# Minibinder design against a Rhodospirillales nucleotidyl transferase domain

A strand tyrosine, with both a ring to pack against and a hydroxyl to hydrogen-bond with, marks this site on the polymerase nucleotidyl transferase domain-containing protein from Rhodospirillales. Around it lie hydrophobic side chains, several arginines and a cluster of aspartates. The binder is a helical minibinder of 88 residues. All structures and binding effects here are model predictions, so experiments might show otherwise.

Target sequence: MAASVAPSPSVPPALLDSVVSFFHPRRVILFGSQAHGTAGPDSDIDLVVELDDDTPPEMLSAKAIQAAREGYHDPVDIIPYRASVLASRARAIGSFAHTVLRDGVTVYERA

Starting binder: MDEYAELVREFLRRLLNGEDEARFRRIAEEVGIEDDELLREAIRRLLSMPLSAYGIIAFATGASSAGSPERLARRLIRFVIVAVEQEQ

Predicted starting complex, target first:
Amino acid sequence: MAASVAPSPSVPPALLDSVVSFFHPRRVILFGSQAHGTAGPDSDIDLVVELDDDTPPEMLSAKAIQAAREGYHDPVDIIPYRASVLASRARAIGSFAHTVLRDGVTVYERA
Amino acid sequence: MDEYAELVREFLRRLLNGEDEARFRRIAEEVGIEDDELLREAIRRLLSMPLSAYGIIAFATGASSAGSPERLARRLIRFVIVAVEQEQ
């Protein structure tokens, strides 16, 4: 069964919808304080956006990140990652990718 | 934003110089990196960039008004590390 865009208490639905619509990702993974369910209204939102490996390089740029979050006014950290790079880096204990896959919470997954 | 970017660069320089080991460890932990040399390399890259690059990344991540120089530094570090990993 295909996973739909599902809001969580930690991620505003409009933000998640915008990110999913812009990137068409494999997954969106929430990490950081929001992933532990302790965030308040002004807490940072930290999202890893897992992308198909053939995603064009411009979709990984700062400009793409800004476009994906257009209209969201609070701090957000959006980190686009090609799936193969995320998986490869996650094998290295001590890497950012390792921490994200260990501790993150999937908030969207493509069927 | 230029003044804030200058504060962030100074903060990064002090981290690289070993001027606050406890803060370096805290940033490594919050960024999610346990390999200290990866963190140092990210900081070196950031110190080699023009200050305008800091503003571009801050704007893209929505961090421009987000409190301390430490907070922006963490986001810059994450952005740079992931960008470098994908430049193959």

Each trial makes changes to the template, meaning the best binder so far, beginning with the starting design.

Trial 1. The binder bearing Glu34→Lys/Glu85→Asn is predicted to stick to the target far worse than the template. In the template, loop residue Glu34 pairs backbone to backbone with target Gly94, while Glu85, on helix 5, hydrogen-bonds to target Tyr81 and forms a salt bridge with target Arg89. The variant cannot be placed reliably. Removing acids near a target arginine is a plausible cause, but the two changes are not separated.

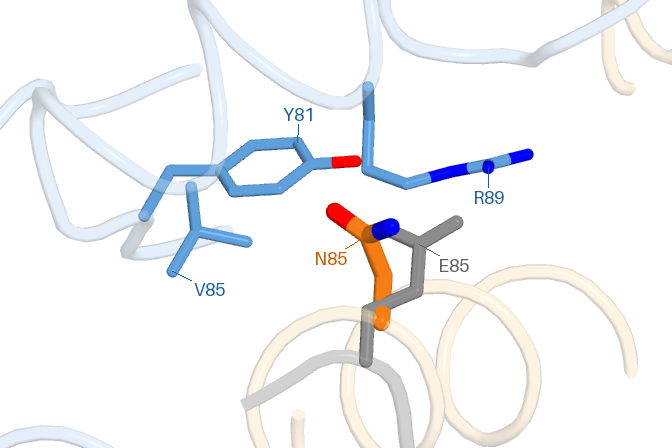
Glu85→Asn, overlaid on the template's pose near target Tyr81, Val85 and Arg89, with the old side chain gray, the new one orange and target residues blue. In every panel, a dashed line is a polar contact in that particular model; a bond that most other predictions lack is treated as absent in the text.

Trial 2. Should Asp35→Glu/Glu85→Arg be adopted, the target is expected to be held much more weakly. Binder Asp35, in a loop, only grazes target Gly94, whereas the change at 85 reverses a charge facing target Arg89. No dependable binding arrangement emerges. Repulsion at 85 seems the likelier cause, though this pair alone cannot show it.

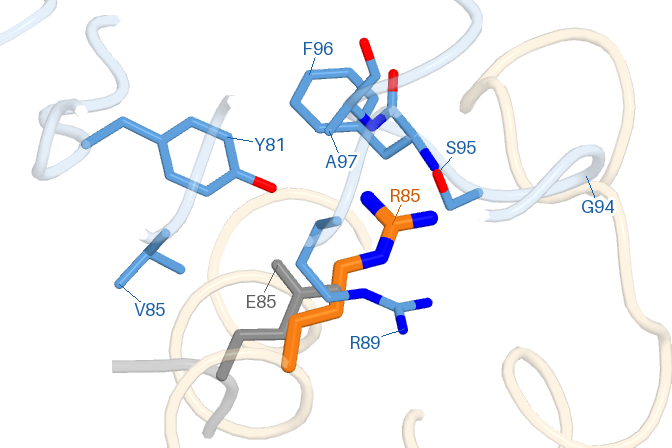
Glu85→Arg, overlaid on the template's pose near target Tyr81, Arg89 and Phe96.

Trial 3. Predicted affinity after Gly62→Pro/Arg75→Gln is about unchanged. The loop proline rests against target Arg69 and Val76, which glycine only brushes, and binder Phe59 gains a backbone hydrogen bond to that arginine. On helix 5, Gln75 gives up a salt bridge to target Asp44 and a hydrogen bond to the target Val76 backbone. Gains and losses may cancel, or neither may matter much. The template stays.

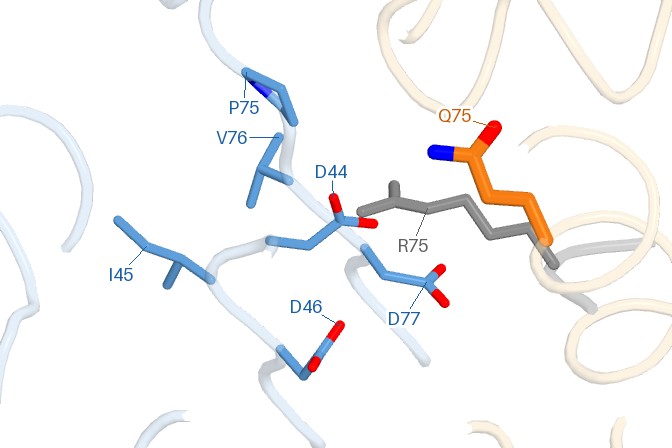
Arg75→Gln beside target Asp44, Val76 and Asp77.

Trial 4. Relative to the template, Glu85→Arg greatly weakens the modelled association. This change alone leaves the binder without a credible docked position. Glutamate can accept a hydrogen bond from target Tyr81 and offset the charge of target Arg89, while arginine presumably repels the latter. That is enough to account for trial 2.

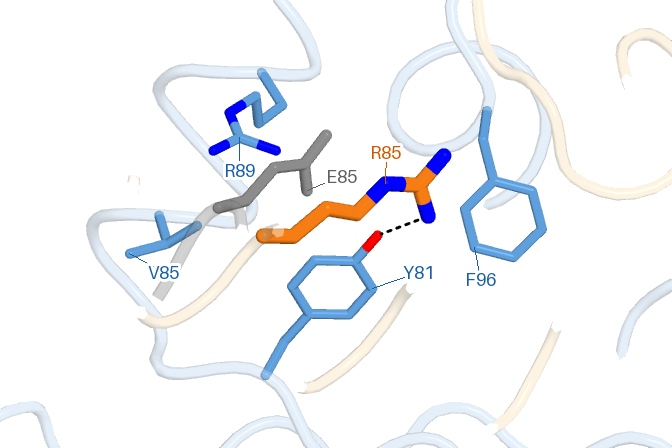
Glu85→Arg with target Tyr81, Val85, Arg89 and Phe96.

Trial 5. The Phe59→Thr/Gln86→Asn variant binds far better, according to the prediction. On helix 4, Phe59 lies against target Gln66, which the smaller threonine hardly reaches. On helix 5, Asn86 keeps glutamine's hydrogen bonds to the backbone of target Pro80 and Arg82 and its packing with Leu60 and Tyr81, but leaves target Val85. The shorter amide may make the same bonds with less flexibility to lose, though the contacts do not explain so large a gain. Both changes enter the template.

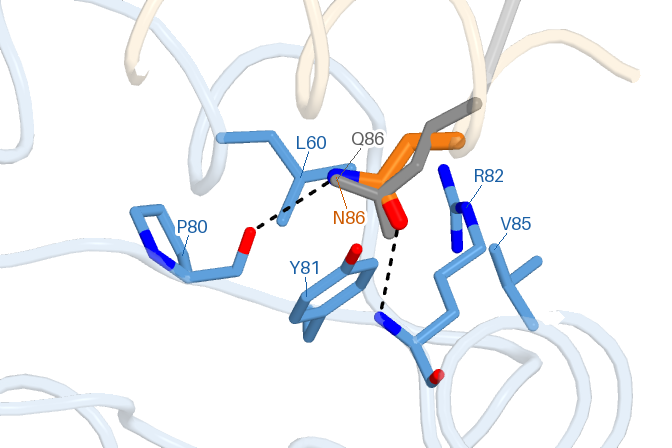
Gln86→Asn among target Leu60, Pro80, Tyr81, Arg82 and Val85.

Trial 6. Against the target, the Asp35→Asn/Leu38→Ile/Asn86→Leu variant is computed to perform far worse than the template. In the template, Asp35 now shares a backbone hydrogen bond with target Gly94, and Leu38, on helix 3, touches target Ser95. The variant's placement is uncertain. A leucine side chain cannot hydrogen-bond to the backbone of target Pro80 and Arg82, which makes position 86 a suspect, but the other changes may contribute.

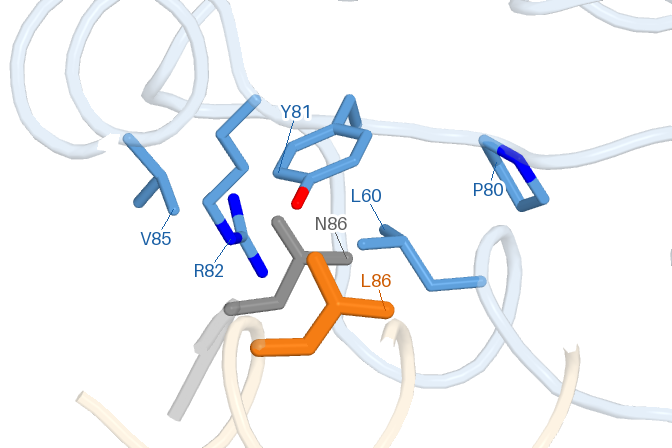
Asn86→Leu with target Leu60, Pro80, Tyr81 and Arg82.

Trial 7. The binder bearing Arg75→Phe is predicted to stick better than the template. Arginine forms salt bridges with target Asp44 and Asp77 and bonds to the Val76 backbone, whereas the ring lies on target Asp77 and Ile79. Elsewhere, binder Thr61 gains a backbone hydrogen bond to target Arg69, and binder Glu34 loses its packing on target Gly94. Covering the hydrophobic isoleucine apparently outweighs the lost ion pairs. Phe75 joins the template.

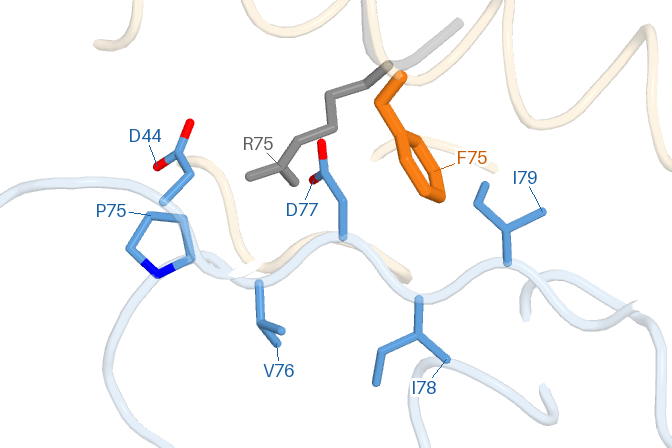
Arg75→Phe beside target Asp44, Val76, Asp77 and Ile79.

Trial 8. Should Phe75→Lys/Glu85→Ala/Asn86→Gln be adopted, the modelled hold on the target becomes much weaker. Lys75 restores salt bridges to target Asp44 and Asp77 but leaves Ile79. Ala85 still touches target Arg89 and makes a backbone hydrogen bond with it, yet loses the salt bridge and the bond to target Tyr81. Gln86 keeps its bonds to the target backbone. The losses at 75 and 85 probably both count, in unknown shares.

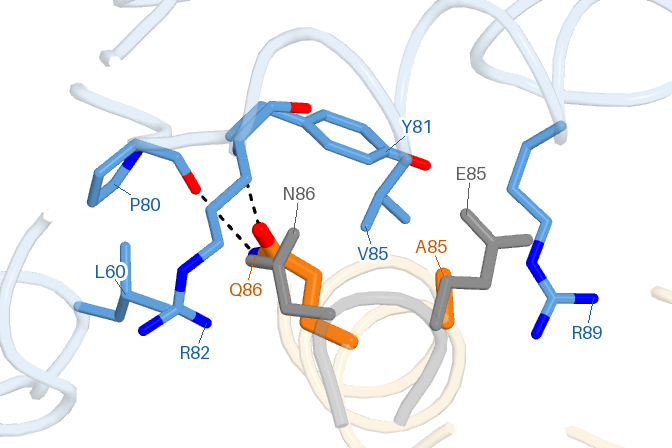
Asn86→Gln and Glu85→Ala with target Pro80, Tyr81, Arg82 and Arg89.

Trial 9. Computed affinity after Glu34→Gln/Leu38→Met/Phe75→Tyr is sharply reduced. Gln34 keeps the backbone pairing with target Gly94 but lacks the salt bridge that Glu34 now makes to target Arg102. Met38 loses hold of target Ser95, and Tyr75 hydrogen-bonds to target Asp44 while leaving Ile79. Each change looks conservative, yet each removes a contact, so none can be singled out.

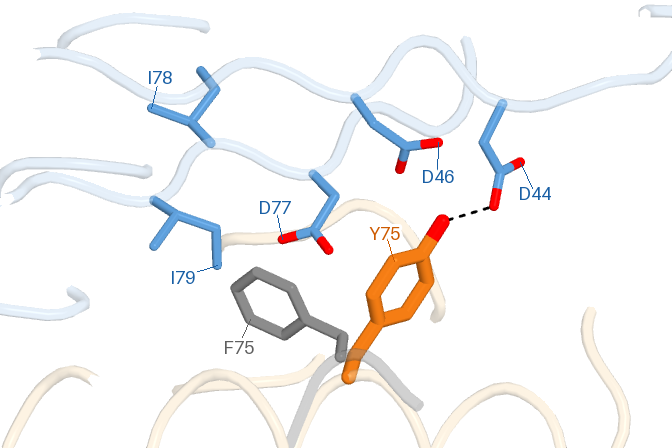
Phe75→Tyr near target Asp44, Asp46, Asp77 and Ile79.

Trial 10. Relative to the template, Arg78→Gln greatly weakens the predicted association. Arg78, on helix 5, packs against target Phe31, Ile79 and Phe96 while pairing its charge with target Asp46 and Asp77. Of these, glutamine retains only Ile79, and binder Asp35 and Leu38 also lose their packing on target Gly94 and Ser95. Glutamine seems to lack both the reach and the charge for this pocket.

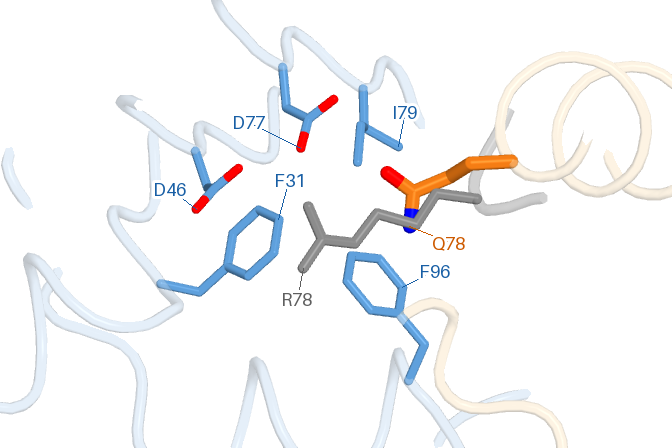
Arg78→Gln among target Phe31, Asp46, Asp77, Ile79 and Phe96.

Trial 11. The Gly32→Gln variant is expected to bind far worse. The loop glycine makes a backbone hydrogen bond to target Thr99, which glutamine replaces with simple packing. Farther away, binder Thr61 loses its bond to target Arg69, and binder Phe75 trades target Ile79 for Asp44. A side chain here may disturb the loop and shift how the whole binder sits.

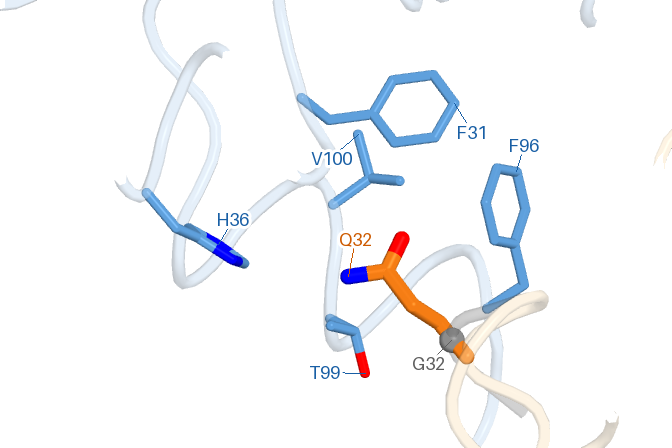
Gly32→Gln near target Phe31, Phe96 and Thr99.

Trial 12. Against the target, the Glu34→Tyr/Arg71→Gln/Glu85→Arg variant performs far worse than the template in the model. The replaced residues form salt bridges with target Arg102, Asp44 and Arg89 respectively, and the variant yields no trustworthy complex. Given trial 4, Arg85 could explain this by itself, so little is learned about positions 34 and 71.

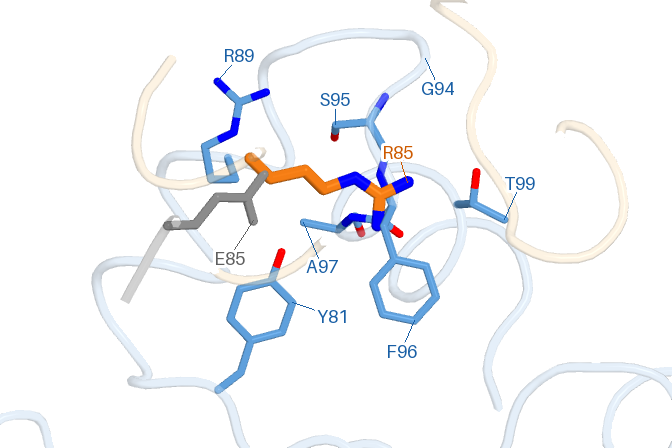
Glu85→Arg, overlaid on the template's pose with target Tyr81, Arg89, Phe96 and Thr99.

Trial 13. The binder bearing Arg78→Tyr is predicted to stick much less well than the template. Tyrosine preserves the packing with target Phe31, Ile79 and Phe96 but cannot form salt bridges with target Asp46 and Asp77. Together with trial 10, this suggests that the pocket needs a positive charge as well as bulk.

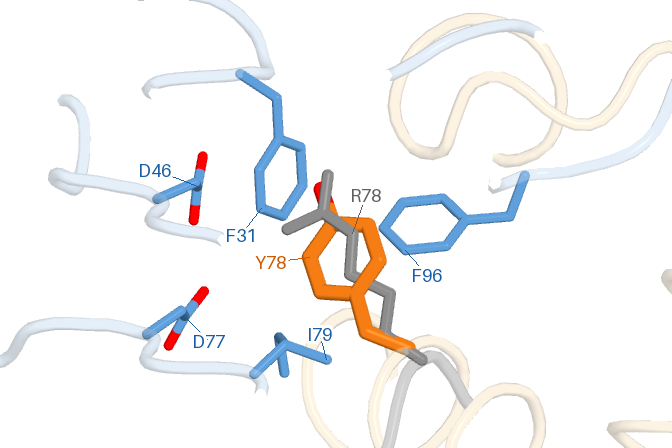
Arg78→Tyr among target Phe31, Asp46, Asp77, Ile79 and Phe96.

Trial 14. Should Arg74→Asn be adopted, the target is expected to be held far more weakly. Arg74, on helix 5, only skims target Asp44, and asparagine makes no lasting contact. Binder Arg78 also loses its packing on target Ile79. These small differences explain the drop poorly, although longer-range attraction to the target's aspartates may be involved.

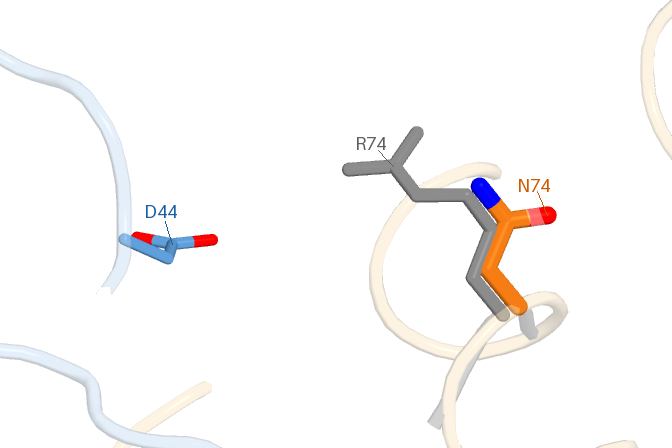
Arg74→Asn beside target Asp44.

Trial 15. Modelled affinity after Val82→Phe is much reduced. Valine, on helix 5, fits against target Ile79, Tyr81 and Phe96, while phenylalanine meets Ile79 and Pro80. Binder Phe75 picks up extra packing, but binder Asp35 and Leu38 come away from target Gly94 and Ser95. The ring is probably too large and levers that side of the interface open.

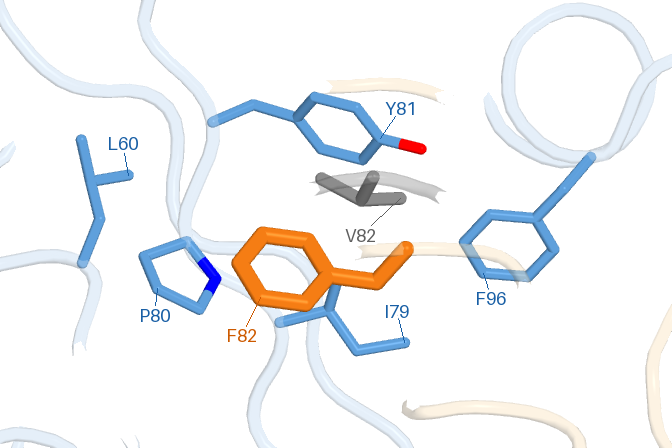
Val82→Phe with target Ile79, Pro80, Tyr81 and Phe96.

Trial 16. Relative to the template, Thr61→Ser/Gly67→Tyr/Val82→Ala strengthens the predicted association. Ser61, on helix 4, keeps threonine's backbone hydrogen bonds with target Arg69 and Val76. In a loop, Tyr67 packs against target Pro75, where glycine has no stable contact, and Ala82 retains only target Tyr81 among valine's partners. Aromatic rings pack well on proline, so Tyr67 is a plausible contributor, but its effect is not isolated. All three changes are kept.

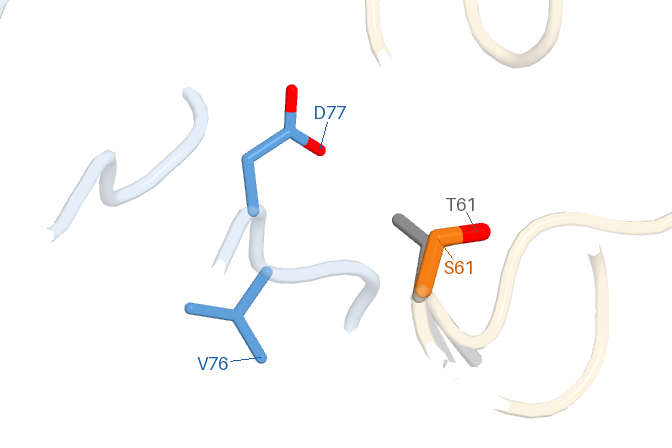
Thr61→Ser beside target Val76 and Asp77.

The best design is that of trial 16. It carries Phe59→Thr/Thr61→Ser/Gly67→Tyr/Arg75→Phe/Val82→Ala/Gln86→Asn and is predicted to bind far better than the start, with a confidently modelled interface.

Final binder: MDEYAELVREFLRRLLNGEDEARFRRIAEEVGIEDDELLREAIRRLLSMPLSAYGIIATASGASSAYSPERLARFLIRFVIAAVENEQ

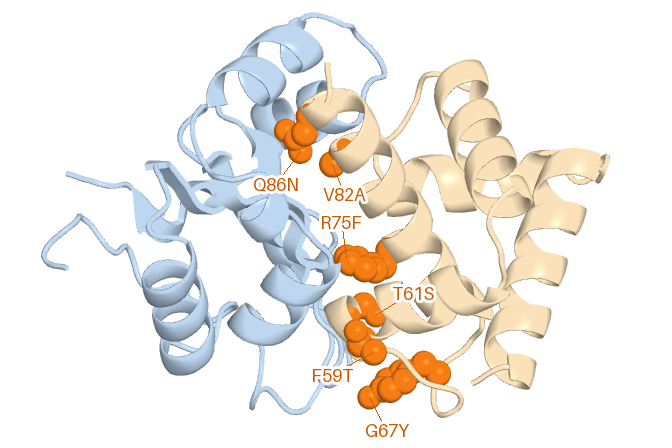
The final complex, with the target pale blue, the binder pale orange and side chains that differ from the start as orange spheres.

The predictions favor an interface carried by binder helix 5, with charges matched to the target. Position 78 calls for arginine, which reaches target Asp46 and Asp77 across a hydrophobic patch, and position 85 for glutamate, facing target Tyr81 and Arg89. Arginine is also preferred to asparagine at 74, near target Asp44. At 75, however, phenylalanine on target Ile79 is favored over a salt-bridging arginine. Position 82 suits a small hydrophobic side chain, valine or alanine. Position 86 appears to suit a short amide that bonds to the target backbone, although Asn86, like Thr59, Ser61, Tyr67 and Ala82, is supported only in combination.

Outside that helix, the predictions favor glycine at binder position 32 and, less certainly, keeping Glu34, Asp35 and Leu38 against target Gly94, Ser95 and Arg102. They argue against a positive charge at 85, a neutral residue at 78, a bulky ring at 82, and changes that pull the binder away from target Ile79.